# Design review: a nanobody against bacterial arsenate reductase

The target is a bacterial arsenate reductase, an enzyme that reduces arsenate to arsenite. The site is a mostly helical surface where hydrophobic side chains lie among lysines and arginines, extending into the C-terminal tail.

Target sequence: MSWKSEADTIKELSPKHILFLCVANSARSQMAEGIARKLAPKGTIISSAGSRPSKVNPHSVDVLQEIGIDISSHISKSVDSVDPQGVDIVITLCAEEVCPVFWGSAKLFHWGLPDPTSELDSFRAVRDELLKRLIYLFRK

Starting nanobody: QVQLQESGGGLVQAGGSLRLSCAVSGIENGDYVLYWYRQAPGKQRELVAIITEDGFTIYADSAKGRFTISRDNTKNTVYLQMDNLKPEDTAVYYCNADDPEGDYWGQGTQVTVSS

The two are predicted to dock like this:
């Protein structure tokens, strides 16, 4: 199933809470949270978490600031700290790693994206792919 | 056949203005998200501005406050108004349309800003 057909399915579910997951909650899921909060309808809860949380990568902050999205206050946090009740949709972003299973009634979708390297352009590439997907999901 | 045709590029002095147009055919009027990108020689392509189907806009910091993206769905055309141009804005500007069926690119229009 393509990510576009998955996004169409997510739209039909009219979710109130979408959780983005990756391993460290430092880059892919943090950028996804920031972009999705800018695009989602009012009242939609957007969150992110990781299976082995660390810290938000400064490059994640920098590349989102380049397009006017401020995630400087975001915190990397464990998926274990997320109350599964109320989460409607989980989107995993790990390509190379095994993402954690999120327990509860949430519907799970997999949008595996490459983990960005240390280069700023690698973060821009991930940001731009997330932009295309999340614009399709929220603004199509 | 989906086609995107950029126009409006040219040579302009710093501080000047240009309006780029992206004429879209083969997609229903307004039924696409439109991106403006630019690429200077020897550099990677970078995002400039986005306009969604419902008119929501996103700007790169390098463009914010100086550039305005807009759409005219009666002409199936998207514009990039570029004001207070700087030499670092010199690049080939590309429009890109993304819809459920595909990802489409124009051939580009050259913008050259002299100091």
């Amino acid at each position: 199933m393509s990510w576009k057909s998955e996004a169409d399915t997510i739209k039909e579910l009219s979710p109130k809470h979408i959780l983005f997951l990756c391993v460290a909650n430092s880059a892919r899921s943090q950028m996804a949270e920031g972009i999705a909060r800018k695009l989602a309808p009012k009242g939609t809860i957007i969150s992110s978490a990781g299976s082995r949380p660390s810290k938000v990568n400064p490059h994640s902050v920098d590349v989102l600031q380049e397009i006017g999205i401020d995630i400087s206050s975001h915190i990397s946090k464990s998926v274990d700290s997320v109350d599964p009740q109320g989460v409607d949709i989980v989107i995993t972003l790990c390509a190379e790693e095994v993402c954690p299973v999120f327990w509860g009634s949430a519907k799970l979708f997999h949008w595996g994206l490459p983990d960005p390297t240390s280069e700023l352009d690698s973060f821009r590439a991930v940001r731009d792919e997330l932009l295309k997907r999340l614009i399709y999901l929220f603004r199509k | 056949q989906v086609q995107l045709q950029e126009s409006g590029g040219g040579l302009v002095q710093a501080g000047g203005s240009l309006r780029l147009s992206c004429a879209v055919s083969g997609i229903e009027n307004g039924d696409y998200v439109l991106y403006w990108y630019r690429q200077a020689p020897g550099k990677q392509r970078e995002l400039v501005a986005i306009i969604t189907e419902d008119g929501f806009t996103i700007y790169a910091d390098s463009a914010k406050g100086r550039f305005t993206i807009s759409r005219d769905n009666t002409k199936n055309t998207v514009y990039l108004q570029m004001d207070n141009l700087k030499p670092e804005d010199t690049a080939v500007y590309y429009c890109n349309a993304d819809d459920p069926e595909g990802d489409y690119w124009g051939q580009g229009t050259q913008v050259t800003v002299s100091s």

Structures and outcomes here are all predictions, with no binding measurements behind them. Residues are numbered sequentially along each chain, not by an antibody scheme. Every edit is in the nanobody, and each mutant is compared with its parent, the best design up to that point.

## 1. Tyr35Val + Phe56Ile

Tyr35 in CDR1 rests against target Lys132, and Phe56 in CDR2 against target Lys38, Leu39 and Arg139. With both replaced, predicted affinity decreases sharply. Neither new side chain holds a contact, and hydrogen bonds from binder Asn96 to target Lys132 and binder Asp99 to target Lys4 disappear. The shorter side chains probably cannot reach the surfaces the rings covered, though their separate costs are unknown.

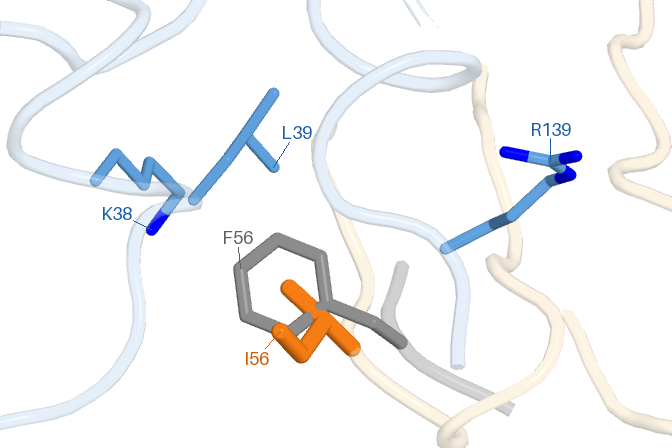
Phe56Ile with the old side chain in gray, the new one in orange, and target Lys38, Leu39 and Arg139 in blue. Dashes in these pictures mark polar contacts in a single prediction; the text goes by what most predictions agree on, which may be fewer bonds.

## 2. Gly55Asp

Gly55 in CDR2 has no stable contact with the target. The edit is predicted to be neutral, and the parent stays. Aspartate finds no partner either, which suggests that its charge adds little here.

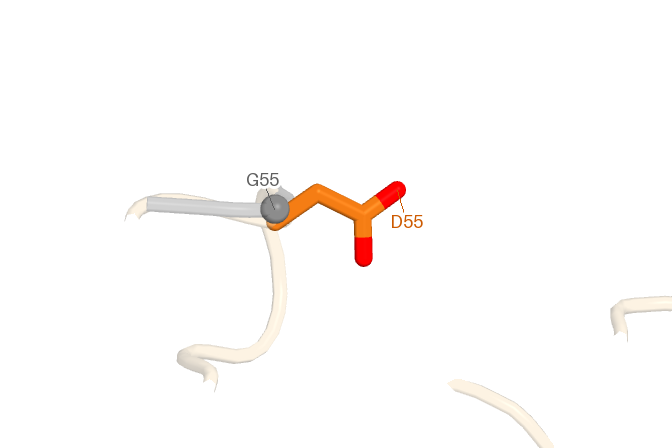
Gly55Asp, with no target residue close enough to draw.

## 3. Tyr35Asn + Asp98Asn

These edits replace the CDR1 ring lying against target Lys132 and the CDR3 carboxylate paired with target Lys4. The modelled interface deteriorates. Asn35 makes no lasting contact, Asn98 only grazes target Lys132, and the hydrogen bonds from binder Asn96 and Asp99 are lost. Removing the ring, the salt bridge or both could be responsible.

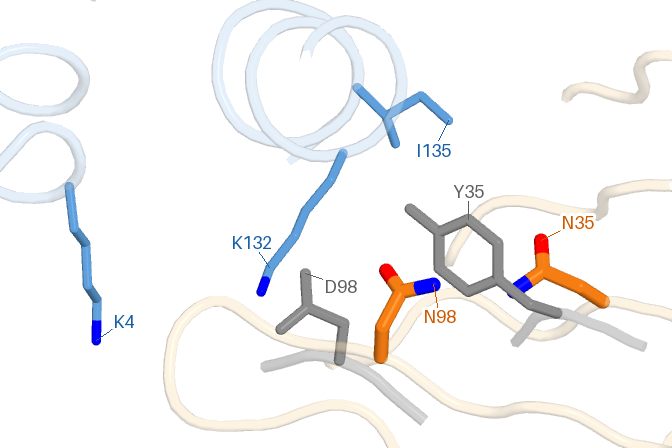
Tyr35Asn + Asp98Asn with target Lys4, Lys132 and Ile135.

## 4. Glu53Trp

Glu53 in CDR2 lies against target Lys140 and forms a salt bridge with it. Predicted affinity is essentially unchanged, so the edit is not kept. Tryptophan covers target Ile135, Tyr136 and Lys140, but the salt bridge goes, as does the hydrogen bond from binder Asn96. The added packing may simply offset the polar losses.

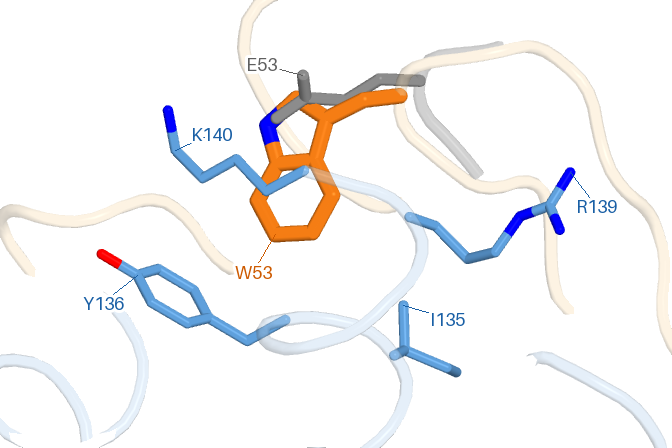
Glu53Trp with target Ile135, Tyr136, Arg139 and Lys140.

## 5. Ile50Leu

Ile50 in CDR2 sits on the hydrophobic target pair Leu131 and Ile135. The mutant comes out level in the prediction, and the parent is retained. Leucine touches the same pair, so an aliphatic side chain of this size seems to fit with either branching pattern.

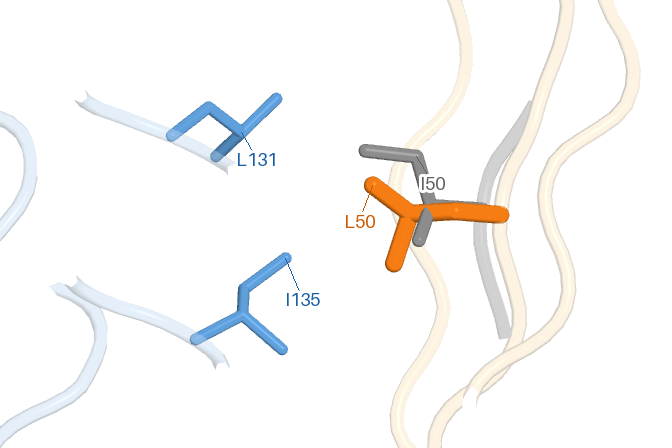
Ile50Leu with target Leu131 and Ile135.

## 6. Asp99Asn + Asp103Glu

In CDR3, Asp99 makes a backbone hydrogen bond with target Lys4, and Asp103 a salt bridge with target Lys132. The pair of edits is predicted to be neutral and is not adopted. Both interactions survive, although binder Ile50 loses target Leu131. Glutamate preserves the charge, and the backbone bond presumably needs no particular side chain.

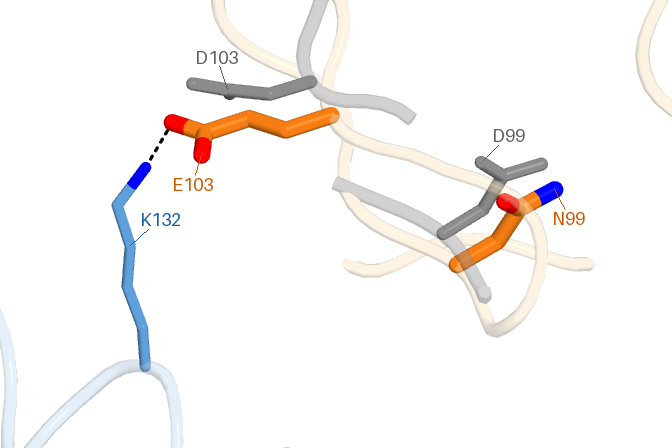
Asp99Asn + Asp103Glu with target Lys132.

## 7. Pro100Gly

Pro100 in CDR3 contacts target Tyr136 and Lys140. The modelled interface neither improves nor deteriorates, leaving the parent in place. Glycine gives up that packing and makes a backbone hydrogen bond with target Lys4, while binder Asp99 loses its own. The proline ring appears dispensable.

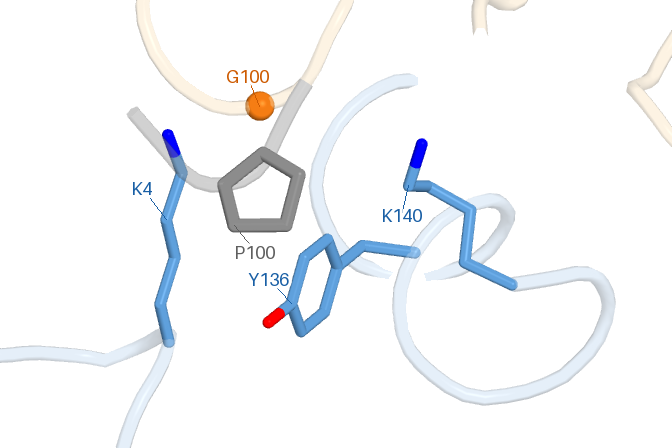
Pro100Gly with target Lys4, Tyr136 and Lys140.

## 8. Tyr59Ser

Tyr59 in CDR2 only brushes target Glu66, Ile67 and Gly68. Predicted affinity holds steady, and the edit is set aside. Serine remains marginally in touch with target Glu66 and Ile67, consistent with a peripheral position where the ring contributes little.

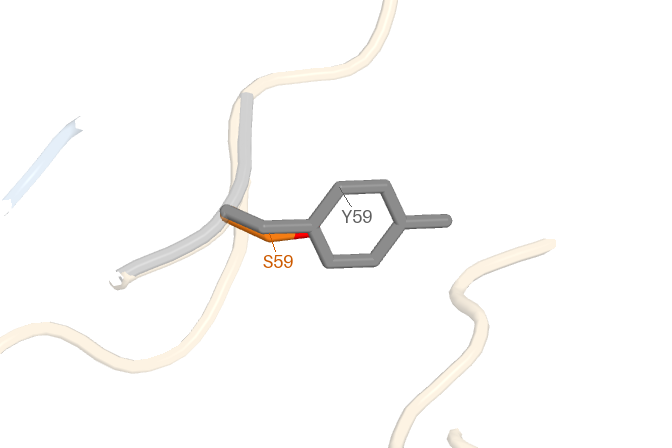
Tyr59Ser, with no target residue near enough to show.

## 9. Val33Thr

Val33 in CDR1 leans on target Ile135. The mutant comes out ahead in the prediction and becomes the parent. Threonine keeps the same contact, adding a hydroxyl to a similar shape. No new interaction appears, so the contacts do not explain the gain.

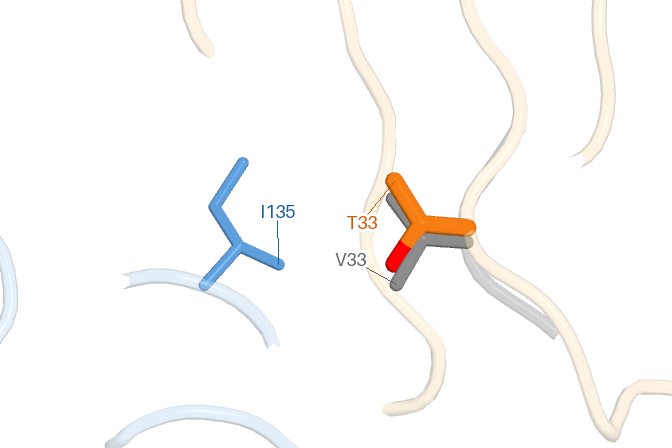
Val33Thr with target Ile135.

## 10. Asp99Thr + Pro100Ser

Asp99 provides the CDR3 backbone hydrogen bond with target Lys4, while Pro100 meets target Tyr136 and Lys140. Predicted affinity increases, and both edits join Val33Thr in the parent. Thr99 retains the bond, and Ser100 touches only target Tyr136. The loop may settle more comfortably, but the contacts at these positions offer no clear cause, and neither edit can be credited alone.

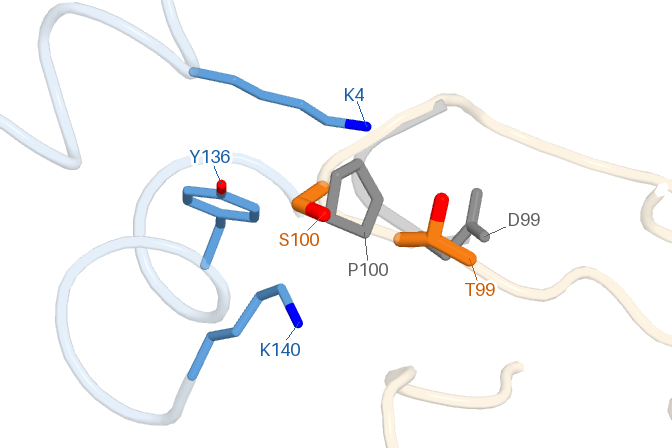
Asp99Thr + Pro100Ser with target Lys4, Tyr136 and Lys140.

## 11. Asn29Ile

Asn29 in CDR1 makes no persistent target contact. The edit is predicted to be strongly deleterious. Isoleucine makes none either, yet binder Asp31 trades its salt bridge with target Lys140 for a backbone hydrogen bond. Binder Tyr35 also loses target Ile135, and binder Asn96 loses target Lys132. The effect is probably indirect, through the shape of CDR1 or the seating of the nanobody.

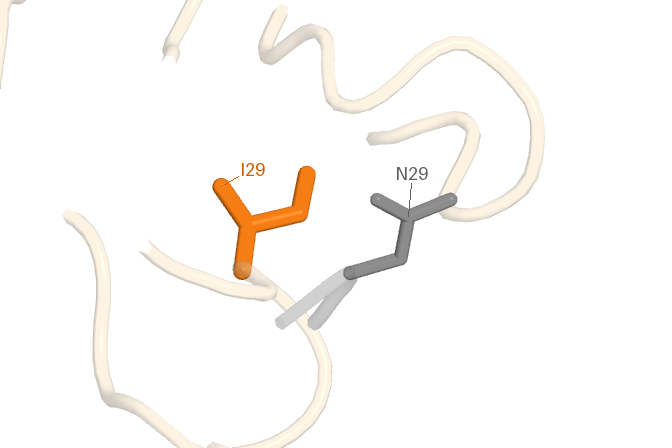
Asn29Ile with the old binder laid onto the new pose and no target residue close enough to draw.

## 12. Thr52Ile

Thr52 in CDR2 lies against target Arg139. The modelled interface deteriorates markedly. Isoleucine keeps that contact and adds target Ile135, while the salt bridge between binder Asp31 and target Lys140 is lost. The contacts hardly explain so large a drop; crowding or loss of the hydroxyl may contribute.

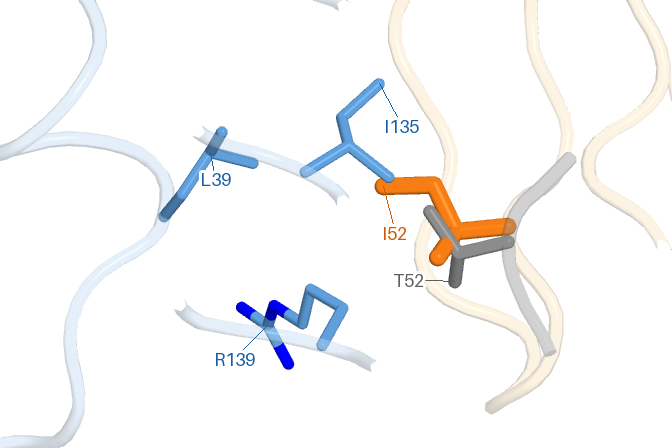
Thr52Ile with target Leu39, Ile135 and Arg139.

## 13. Ile50Phe + Ser100Trp

In this parent, Ile50 in CDR2 touches target Ile135, and Ser100 in CDR3 touches target Tyr136. The mutant comes out far behind in the prediction. Both contacts persist, with Phe50 adding target Leu131 and Trp100 adding target Lys4. However, binder Tyr35 and Asn96 lose target Lys132, and binder Asp61 no longer packs against target Glu66. One or both bulky rings may shift the nanobody away from its other contacts.

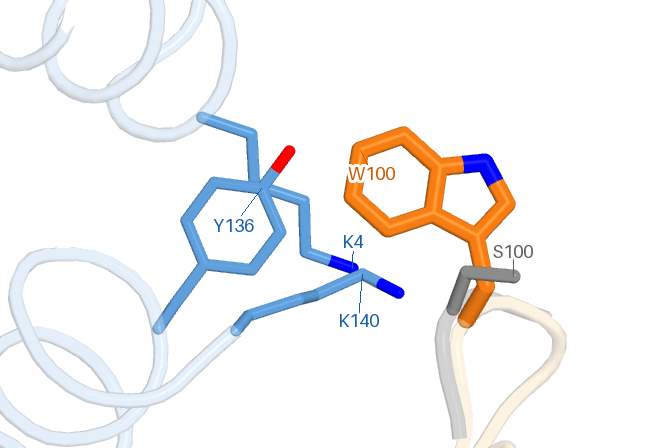
Ser100Trp with target Lys4, Tyr136 and Lys140, the old binder laid onto the new pose.

## 14. Asn96Gly

Asn96 in CDR3 hydrogen bonds to target Lys132. Without its side chain, predicted affinity decreases. Glycine has no stable contact, and binder Tyr35 loses target Lys132 and Ile135. Since the hydrogen bond also vanishes in the neutral Glu53Trp mutant, Asn96 may matter partly as a support for Tyr35.

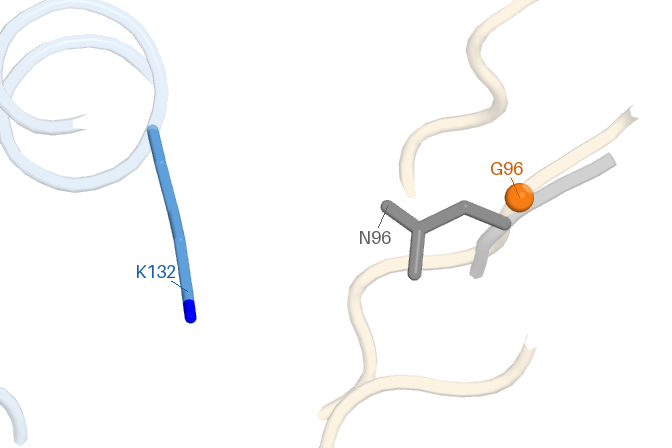
Asn96Gly with target Lys132.

## 15. Phe56Met

Phe56 in CDR2 spans target Lys38, Leu39 and Arg139. The modelled interface improves, and the edit is carried forward. Methionine contacts only target Leu39, while binder Ile58 picks up target Lys38. Binder Asp31, Thr52 and Glu53 lose contacts with the target's terminal Arg139 and Lys140. A flexible, unbranched side chain may fit against Leu39 better than a rigid ring or the branched isoleucine of mutant 1.

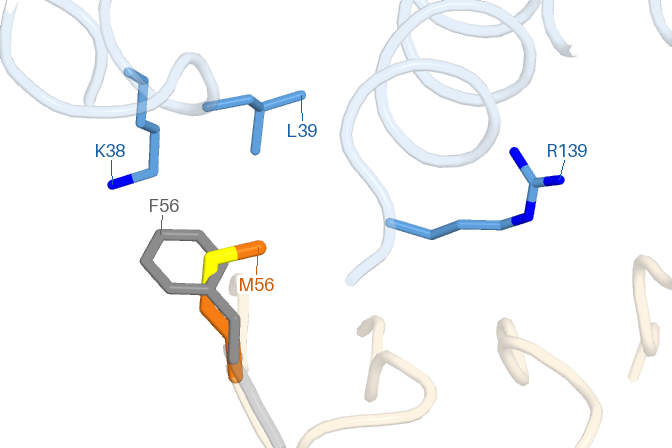
Phe56Met with target Lys38, Leu39 and Arg139.

## 16. Ile50Ser

Ile50 supplies a hydrophobic CDR2 contact with target Ile135. The edit is predicted to be deleterious. Serine scarcely reaches that residue, and new packing by binder Thr52 and Ile58 does not compensate. Together with the neutral leucine, this suggests that position 50 needs a medium-sized nonpolar side chain.

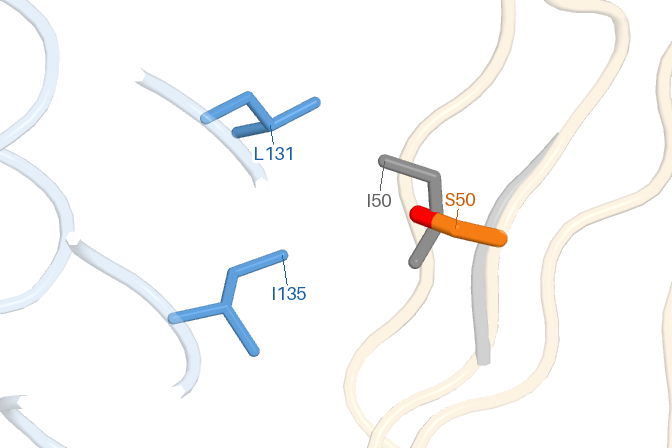
Ile50Ser with target Leu131 and Ile135.

## 17. Tyr35Leu + Thr99Ile

Tyr35 in CDR1 covers target Lys132 and Ile135, and Thr99 in CDR3 makes the backbone hydrogen bond with target Lys4. Predicted affinity decreases steeply. Ile99 keeps the bond, whereas Leu35 holds no contact. Loss of the tyrosine is the likelier cause, although a cost from Ile99 cannot be excluded.

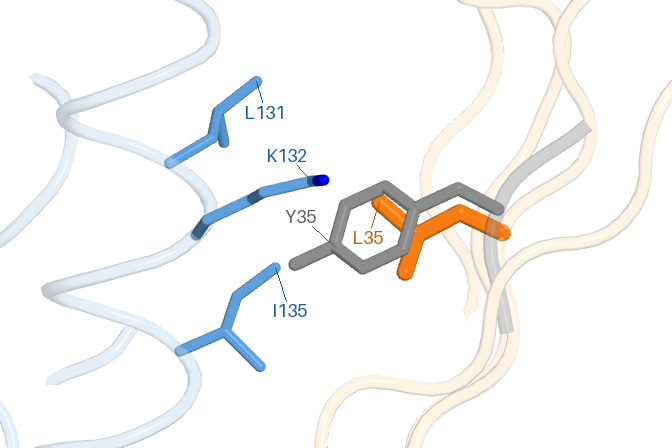
Tyr35Leu with target Leu131, Lys132 and Ile135.

## 18. Thr99Asn + Ser100Leu

Thr99 and Ser100 in CDR3 engage target Lys4 and Tyr136, respectively. The prediction puts this mutant level with the parent, which is retained. Asn99 preserves the backbone bond and Leu100 the packing, so extra hydrophobic bulk seems to bring little in this pairing.

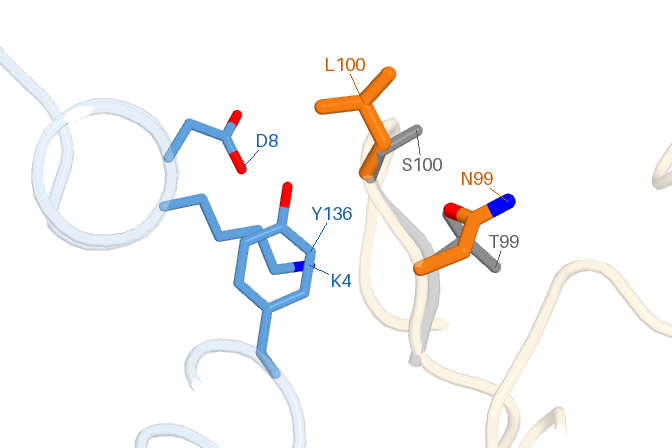
Thr99Asn + Ser100Leu with target Lys4, Asp8 and Tyr136.

## The resulting design

The best design is mutant 15, which carries Val33Thr + Phe56Met + Asp99Thr + Pro100Ser. It comes out far ahead of the starting nanobody in the prediction, and its interface is modelled with confidence.

Final nanobody: QVQLQESGGGLVQAGGSLRLSCAVSGIENGDYTLYWYRQAPGKQRELVAIITEDGMTIYADSAKGRFTISRDNTKNTVYLQMDNLKPEDTAVYYCNADTSEGDYWGQGTQVTVSS

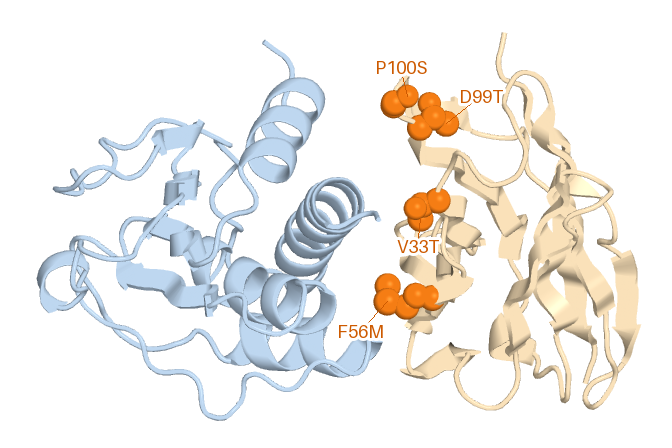
The final complex, with the target in pale blue, the binder in pale orange and side chains that differ from the start as orange spheres.

## What this target wants from a binder

The predictions favor an interface centered on target Lys132 and Ile135. The lysine receives packing from binder Tyr35, a hydrogen bond from Asn96 and a salt bridge from position 103, where aspartate or glutamate serves. Target Ile135 is covered by binder Tyr35, by position 33, where threonine beats valine, and by position 50, where isoleucine and leucine perform alike.

On one flank, the models prefer methionine at binder position 56 against target Leu39, with binder Ile58 on target Lys38. On the other, target Lys4 takes a salt bridge from binder Asp98 and backbone hydrogen bonds involving binder Thr99 and Gly102. Positions 99 and 100 accept several side chains, with threonine and serine preferred as a pair over aspartate and proline. In the binder framework, Gln44 meets target Asp121, and Asp61 pairs backbone to backbone with target Glu66.

The predictions argue against serine at binder position 50, glycine at 96 and isoleucine at 29 or 52, and against combining large aromatics at 50 and 100. Every mutant lacking Tyr35 falls behind, though each carries a second edit. Added contacts alone are a poor guide here: the models favor modest side chains that leave the arrangement around target Lys132 and Ile135 intact.